# Recognition of an Actinoplanes DUF2867 protein by a nanobody

The target was a DUF2867 domain-containing protein from Actinoplanes.

Target sequence: MTTVSEIDPAPALVTLADLTPVHYRESFTLPITSPSSALPITSPSSASPITSTSGVGPARTAEQWARLVLERAPWKARAQMLTAWTLLGIPLAPPWSRTQVLGWRIVRNTPAAIVLESRAALGITARLVFHTSGTHLTQVMLVRYDHRPGRLVWSRLAPGHRRFIRSLLSRL

Starting nanobody, numbered sequentially like the target: EVQLVESGGGLVQAGESLRLSCAASGSISSFAVAGWYRQPPGKQREGVAAIFSDGEAGYAESVKGRFAISKANAKNTVYLQMNSLRPEDTAVYYCKVASRYRPYWGQGTQVTVSS

Here is the predicted structure of the unmutated complex.
């Protein structure tokens, strides 16, 4: 049973997304089950831990979560997303590129957070953030209106987008 | 500007096969997704299959295992192989793609499956 909650975007995630100004924001969070894993006490600094090829723990990185939500969505949902983004004039990245998730360009990628960007020719720049704390997955969508048509277009799409994202996340 | 032309429809008996083609006037490698829809008599248009730019395909449950969607980028053509046809597959079949700012539909090709 997955409970998706709408929340105010965490200030740290808004800062991480690095979108200025922010004209629209939405955020959802849900609990995730992560099998028990012993977290290394080491920092990600140059004092590296002993290397292990079996470092494949059950915990997912933020990128793995983003791909699960977007690229492993049901085919009808993926077709709907790709169609909508194409109609908005978003230049989707090719699927074989490692620097994208379902066509959105990766602009920041750490184990705990990934930031995706799309730019629609109709005057919208969007930043989509996935963050994992190990116990929760948090999604943030931030939108900037670059041109007048962008505000009108997004105001029509946003309610449906909130419902759609909640539906995608609730499948986890 | 995209033009889509469907072909390959016709009248067949139950259990037979047909292959539909959708020829596009532009490069189909630039489409993130292309699909086939159908409208049975007196019913709403419904999705049948889609193919994504990486070649992955999705199918409606009612056709899974019997239909196969494919594309030939060099020919700018999307295909729907329809095997083991049933009378309930009778419909007008439409090819659809989205380009910047608008969807494009083909004109439709009739498929009639008699019992």
């Amino acid at each position: 049973m997955t409970t998706v909650s709408e929340i105010d975007p965490a200030p740290a995630l808004v800062t991480l997304a690095d979108l200025t100004p922010v004209h629209y924001r939405e955020s959802f969070t849900l609990p995730i089950t992560s099998p028990s894993s012993a977290l290394p006490i080491t920092s990600p600094s140059s004092a590296s831990p002993i290397t292990s090829t079996s470092g494949v723990g059950p915990a997912r990185t933020a990128e793995q979560w983003a791909r699960l939500v977007l690229e492993r969505a049901p085919w009808k949902a993926r077709a709907q997303m790709l169609t909508a983004w194409t109609l908005l004039g978003i230049p989707l990245a090719p699927p074989w590129s490692r620097t994208q998730v379902l066509g959105w360009r990766i602009v920041r990628n750490t184990p705990a957070a990934i930031v995706l960007e799309s730019r629609a020719a109709l005057g919208i720049t969007a930043r989509l953030v996935f963050h994992t704390s190990g116990t929760h997955l948090t999604q943030v969508m931030l939108v900037r209106y670059d041109h007048r048509p962008g505000r009108l277009v997004w105001s029509r799409l946003a309610p449906g987008h909130r419902r759609f994202i909640r539906s995608l996340l609730s499948r986890l | 500007e995209v033009q889509l032309v469907e072909s390959g429809g016709g009248l067949v008996q139950a259990g037979e096969s047909l292959r539909l083609s959708c020829a596009a006037s532009g490069s189909i490698s630039s489409f993130a997704v292309a699909g086939w829809y159908r409208q049975p008599p007196g019913k709403q248009r419904e999705g049948v299959a889609a193919i994504f730019s990486d070649g992955e395909a999705g199918y409606a449950e009612s056709v899974k295992g019997r239909f196969a969607i494919s594309k030939a980028n060099a020919k700018n053509t999307v295909y729907l192989q329809m095997n083991s046809l049933r009378p309930e597959d009778t419909a007008v079949y439409y090819c659809k793609v989205a380009s910047r700012y608008r969807p494009y539909w083909g004109q439709g090709t009739q498929v009639t499956v008699s019992s």

All structures were computed, and the effect of each mutation was inferred from the predicted interface rather than measured.

## The CDR2 and CDR3 contacts

The first trial put arginine in place of Asp54 in CDR2 and leucine in place of Tyr101 in CDR3, and this sequence was predicted to bind far more loosely than the starting design. Asp54 had rested against the target's Pro95, while Tyr101 had made a backbone hydrogen bond with its Leu87 and packed on its Ala121 and Leu122. The variant had no reliable pose, and either mutation could have been responsible.

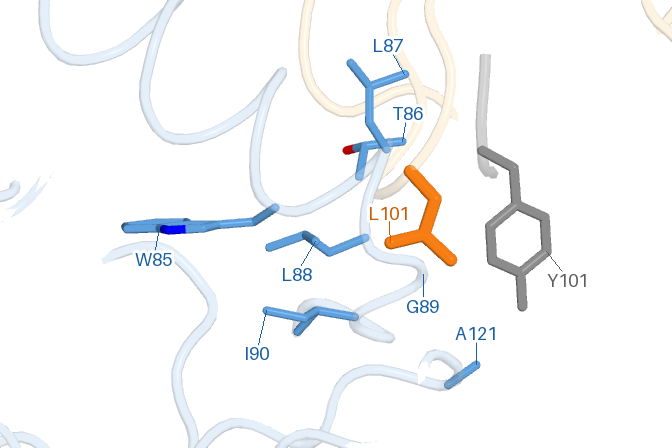
Leucine in place of Tyr101, overlaid on the earlier pose near target Leu87, Gly89 and Ala121, with the old side chain gray, the new one orange and target residues blue. Here and below, any dashes link polar atoms that lie close in one sampled model; only those that persist from model to model count as bonds in the text.

With aspartate in place of Arg100 in CDR3, the variant was expected to bind much less strongly than the starting design, still the current lead. Arg100 had lain against the target's Gly89, and no dependable pose emerged without it. The mutation shortened the side chain and reversed its charge, but that modest contact did not explain so large a loss.

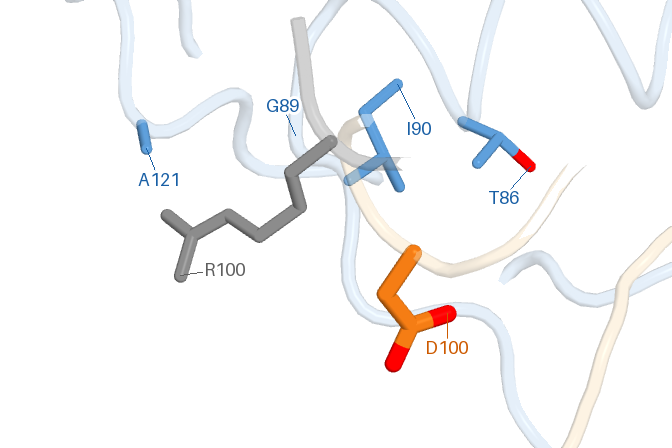
Aspartate in place of Arg100, overlaid on the earlier pose near target Thr86, Gly89 and Ile90.

Once arginine was introduced in place of Gly58 in CDR2, the predicted interaction weakened sharply. The glycine had only grazed the target's Trp75, and the variant could not be placed with confidence. A long, positive side chain may have been unwelcome near the target's Lys76 and Arg78.

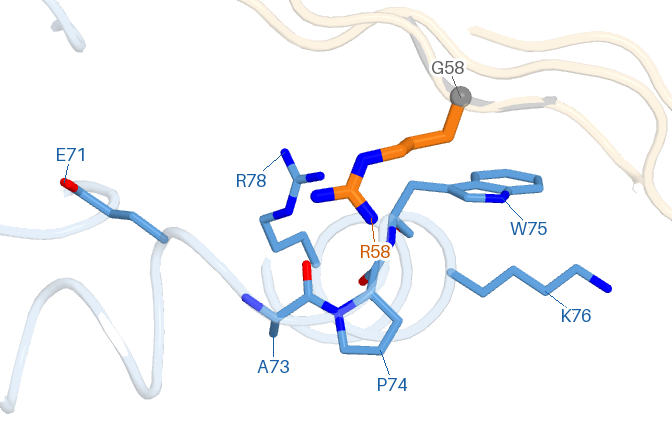
Arginine in place of Gly58, overlaid on the earlier pose near target Trp75, Lys76 and Arg78.

The sequence containing aspartate in place of Glu56 in CDR2 was predicted to bind more tightly, and it became the current lead. Both acids formed a salt bridge with the target's Arg78, while the binder's Tyr101 lost its contact with Ala121. Aspartate is shorter by a methylene group and may have held the charge pair at a lower cost in flexibility.

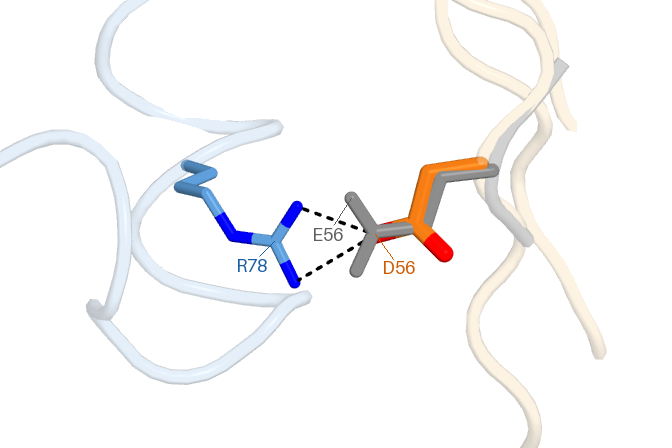
Aspartate in place of Glu56, beside target Arg78.

## The helical face around Leu82

The variant with leucine in place of Ala32 in CDR1 and phenylalanine in place of Tyr59 in CDR2 was computed to bind less strongly than the current lead. Ala32 had packed on the target's Leu82, and leucine also reached its Leu92 and Pro95. Position 59 kept its backbone hydrogen bond to target Trp75, and the binder's Lys96 and Pro103 gained contacts with Thr83. These additions did not account for the decline.

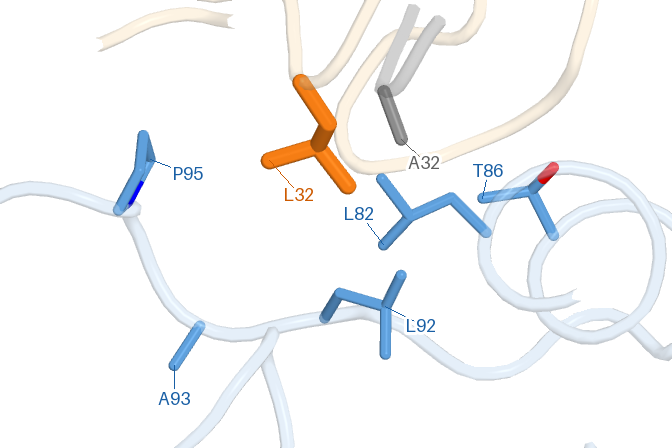
Leucine in place of Ala32, near target Leu82, Leu92 and Pro95.

Once phenylalanine in place of Tyr59 was paired with isoleucine in place of Ala98 in CDR3, the modelled interaction strengthened greatly, and both mutations were carried forward. Isoleucine kept alanine's contacts with the target's Thr83 and Thr86 and added Leu82, while Phe59 retained the bond to Trp75.

The pose also shifted. The binder's Arg100 now bonded backbone to backbone with target Leu92, Lys96 hydrogen-bonded to Thr83, and Ser53 took over from Asp54 against Pro95. Its Val33 and Phe52 left the target's Ala79. A larger hydrophobic group at position 98 plausibly fitted the helix better, although neither mutation was tested alone.

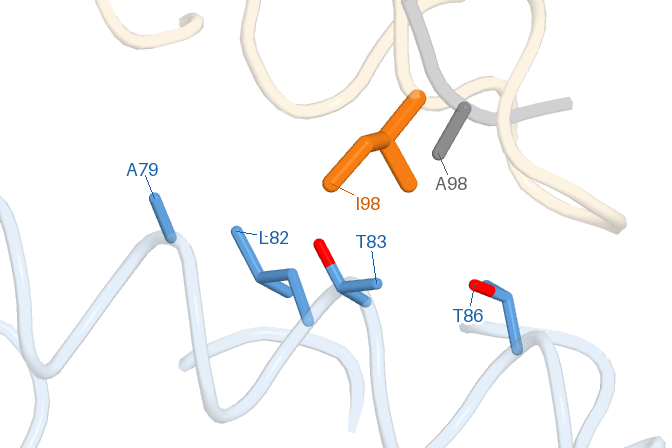
Isoleucine in place of Ala98, with the old binder overlaid on the new pose, near target Leu82, Thr83 and Thr86.

## The Leu92–Trp96 loop

The sequence containing tyrosine in place of Arg100 and lysine in place of Arg102, both in CDR3, was predicted to bind far more loosely. Arg100 had hydrogen-bonded to the backbone of the target's Leu92 and packed on its Pro94 and Pro95, whereas Arg102 had merely brushed Thr86. No trustworthy pose was found. Losing Arg100 seemed the likelier cause, given its closer engagement with the loop.

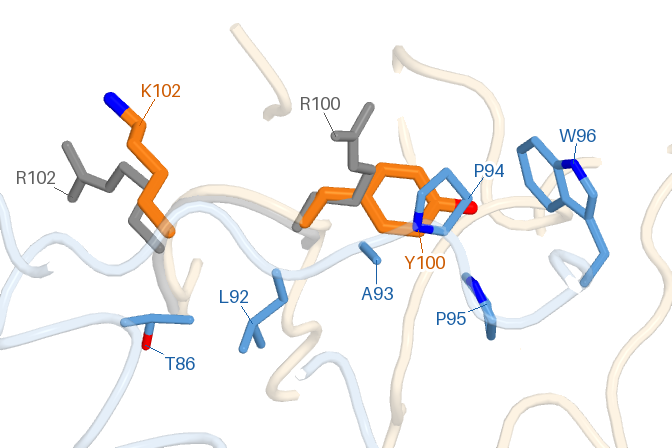
Tyrosine in place of Arg100 and lysine in place of Arg102, near target Thr86, Leu92, Pro94 and Pro95.

With tyrosine in place of Ser30 in CDR1 and phenylalanine in place of Arg100, the variant was expected to bind much less strongly than the current lead. Tyr30 packed on the target's Trp96 as serine had. Phe100, however, lost the hydrogen bonds to Leu92 and only skimmed the target's Thr86, Ile90, Pro91 and Leu92. This suggested that a nonpolar ring could not substitute for arginine's reach and hydrogen bonding, though Tyr30 may also have contributed.

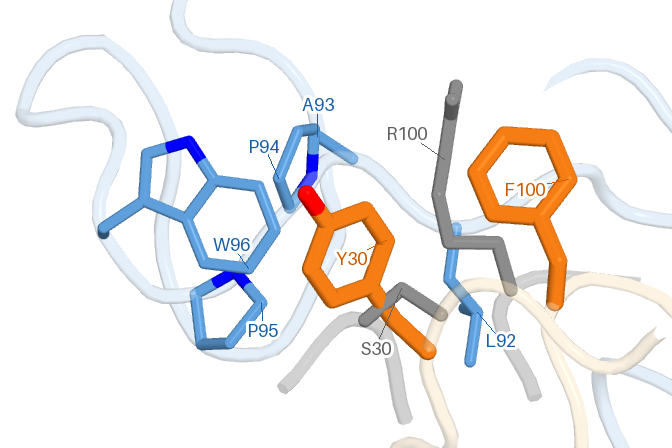
Phenylalanine in place of Arg100 and tyrosine in place of Ser30, along the target loop from Leu92 to Trp96.

## CDR1 and CDR2 along the target surface

Once tyrosine in place of Ser30 was combined with leucine in place of Gly58, the predicted interaction weakened severely. Ser30 had lain against the target's Trp96, and Gly58 at the edge of its Trp75. Both mutations added bulk, but without a credible pose their effects could not be separated.

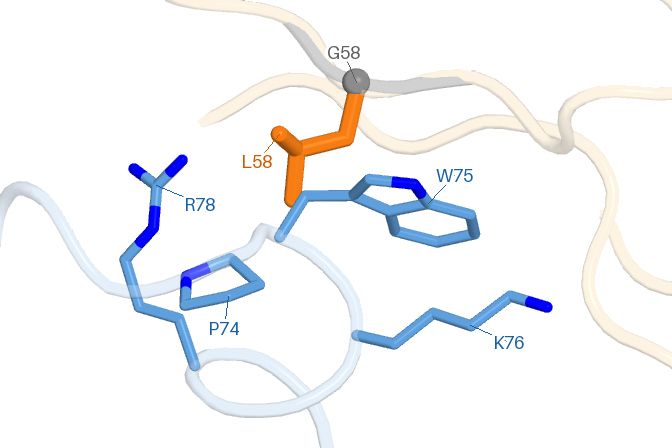
Leucine in place of Gly58, overlaid on the earlier pose near target Pro74, Trp75 and Lys76.

The sequence containing leucine in place of Ala32 and methionine in place of Val33, both in CDR1, was predicted to bind more tightly and became the current lead. Leu32 added the target's Leu92 to the existing contact with Leu82, and Met33 packed on Ala79 where valine had met Leu82. The binder's Arg100 settled against Leu92 and Ala93 and left Pro95, while Ile98 lost Thr86.

The pair probably covered the nonpolar surface between helix and loop more fully. Leu32 had earlier appeared in a variant predicted to be weaker, so its value may have depended on its neighbors or on the shifted pose.

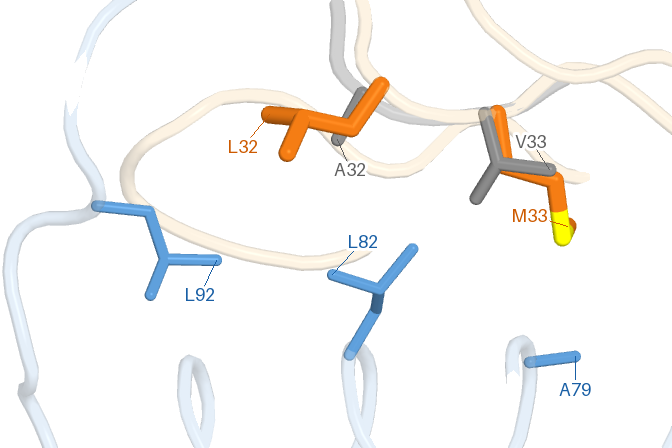
Leucine in place of Ala32 and methionine in place of Val33, near target Ala79, Leu82 and Leu92.

The variant with methionine in place of Phe31 in CDR1 and threonine in place of Phe59 was computed to bind about as strongly as the current lead, which was retained. Phe31 had scarcely reached the target's Pro95, and methionine made no lasting contact, although the binder's Leu32 now packed on that proline. Thr59 preserved the hydrogen bond to target Trp75, as expected of a backbone contact that needs no ring.

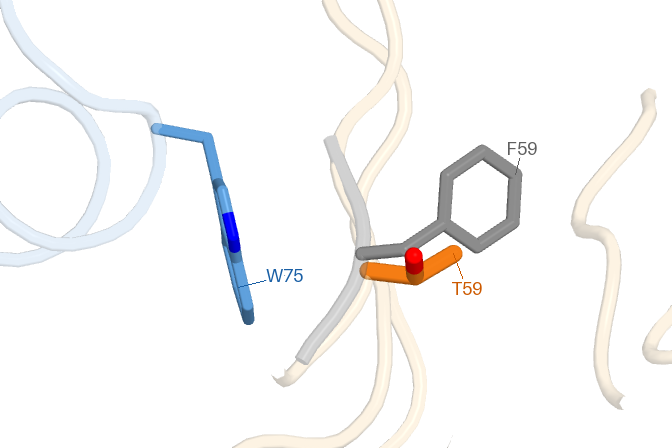
Threonine in place of Phe59, beside target Trp75.

Once aspartate was introduced in place of Gly58, the modelled interaction persisted essentially unaltered, and the mutation was not kept. Aspartate packed on the target's Trp75, which glycine had only grazed. The position evidently had room for a side chain, and a short acid may have suited the basic surroundings better than arginine or leucine had.

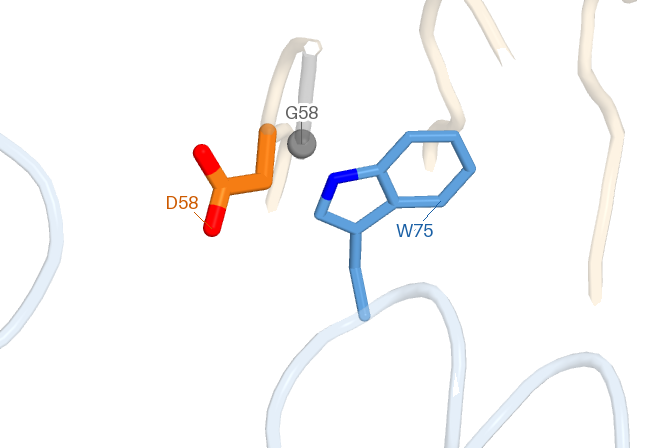
Aspartate in place of Gly58, beside target Trp75.

The sequence containing isoleucine in place of Phe52 and tryptophan in place of Phe59, both in CDR2, was predicted to bind far more loosely. Phe52 had spanned the target's Trp75, Arg78 and Leu82, and Phe59 had supplied the backbone bond to Trp75. The variant's placement was uncertain. Isoleucine may have failed to cover the surface that the flat ring had, or the bulky tryptophan may have interfered.

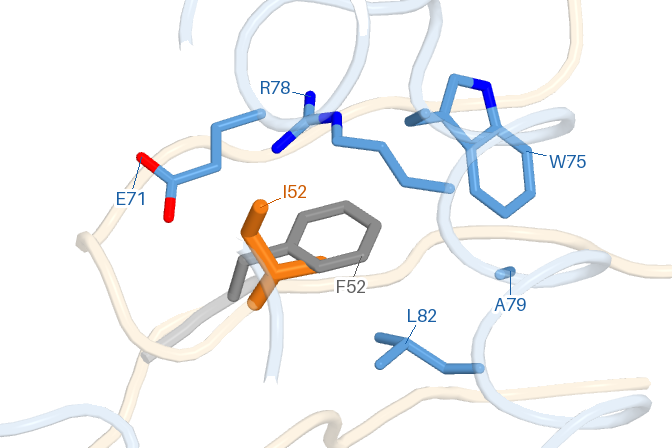
Isoleucine in place of Phe52, near target Trp75, Arg78 and Leu82.

## Where helix and loop meet

With tyrosine in place of Leu32 and leucine in place of Ile98, the variant was expected to bind about as strongly as the current lead, and neither mutation was adopted. Tyr32 kept the target's Leu82 and Leu92 and extended to its Ala93, Pro95, Leu102 and Gly103. It also hydrogen-bonded to target Gln100 and to the backbone of Ala93 and Gly103. Leu98 held Leu82 and Thr83 and added Thr86. The broader contact brought no predicted gain, perhaps because burying polar groups offset the new bonds.

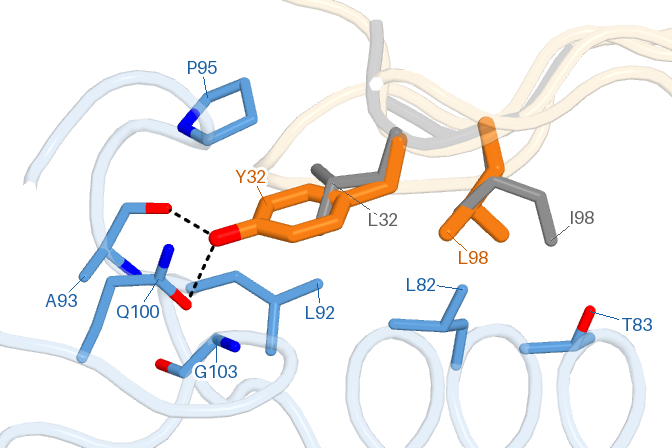
Tyrosine in place of Leu32 and leucine in place of Ile98, near target Leu82, Thr83, Leu92, Ala93, Gln100 and Gly103.

Once valine was introduced in place of Leu32, the predicted interaction stayed much the same, and leucine was retained. Valine still packed on the target's Leu82 and Leu92. Both it and the binder's Arg100 gained Pro95, while Ser30 lost Trp96. Position 32 thus appeared to accept hydrophobic groups of quite different sizes.

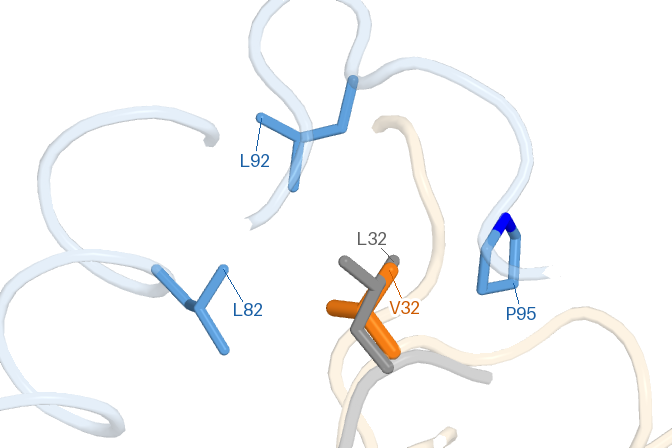
Valine in place of Leu32, near target Leu82, Leu92 and Pro95.

The sequence containing tyrosine in place of Ala50 in CDR2 was predicted to bind far more loosely. Tyrosine kept alanine's contact with the target's Trp75 and added Ala79. Elsewhere, the binder's Leu32 gained Pro95, but Ser30 lost Trp96 and Arg100 lost Ala93. The large ring may have crowded the helix and disturbed the fit along the loop.

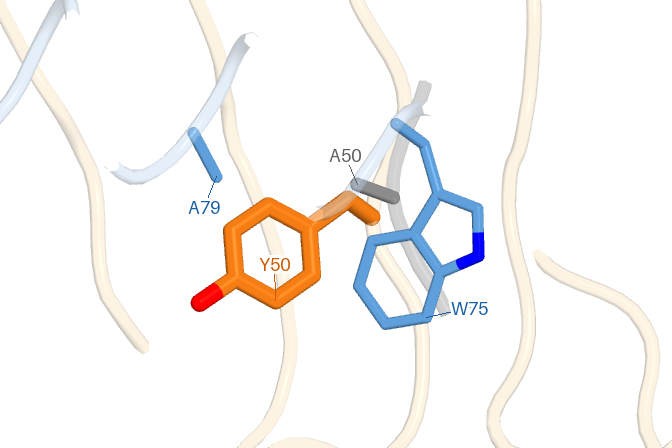
Tyrosine in place of Ala50, near target Trp75 and Ala79.

The variant with arginine in place of Ile98 and leucine in place of Arg100 was computed to bind much less strongly than the current lead. Ile98 had packed on the target's Leu82 and Thr83, and Arg100 had bonded to Leu92 and lain along Ala93 and Pro94. No convincing pose remained. A charge against the helix and a nonpolar side chain against the loop could each have been harmful.

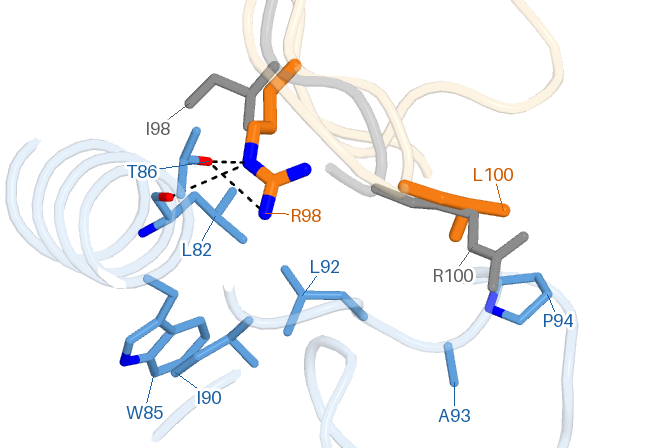
Leucine in place of Arg100 and arginine in place of Ile98, near target Leu82, Thr86, Leu92 and Pro94.

## The resulting interface

The best design overall carried Leu32, Met33, Asp56, Phe59 and Ile98. Its interface was modelled with confidence, and it was predicted to bind far more tightly than the starting nanobody.

Final sequence: EVQLVESGGGLVQAGESLRLSCAASGSISSFLMAGWYRQPPGKQREGVAAIFSDGDAGFAESVKGRFAISKANAKNTVYLQMNSLRPEDTAVYYCKVISRYRPYWGQGTQVTVSS

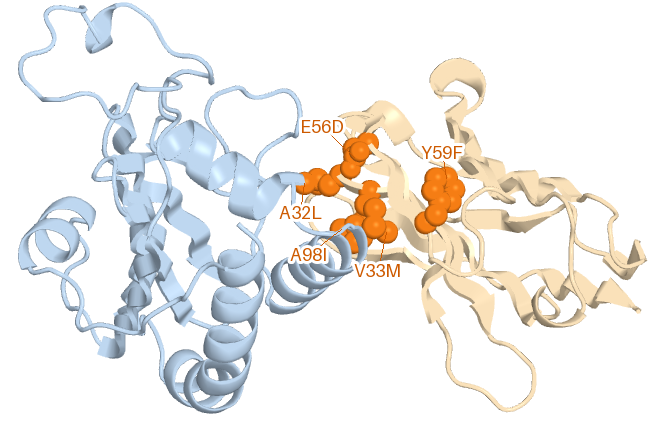
The final complex, with the target pale blue, the binder pale orange and the side chains that differ from the start as orange spheres.

The predictions favored hydrophobic cover for the target's helix from Trp75 to Leu87. The binder supplied it with a small Ala50, an aromatic Phe52, Met33 against Ala79, and Ile98 against Leu82 and Thr83. Position 32 bridged the target's Leu82 and Leu92, with leucine, valine or, alongside Leu98, tyrosine serving about equally.

The favored polar contacts were a short acid at binder position 56 facing Arg78, Asp54 paired with Arg72, and Lys96 bonded to Thr83. Position 59 bonded to Trp75 through its backbone and needed no aromatic ring. On the target's loop, the predictions favored keeping the binder's Arg100, since every variant lacking it fared far worse.

The clearest changes to avoid were tyrosine at position 50, arginine at 58 and aspartate at 100, each predicted to be very costly by itself. Tyrosine at 30, isoleucine at 52 and arginine at 98 were suspect, but appeared only alongside other mutations. Additional contacts alone were no assurance of tighter predicted binding.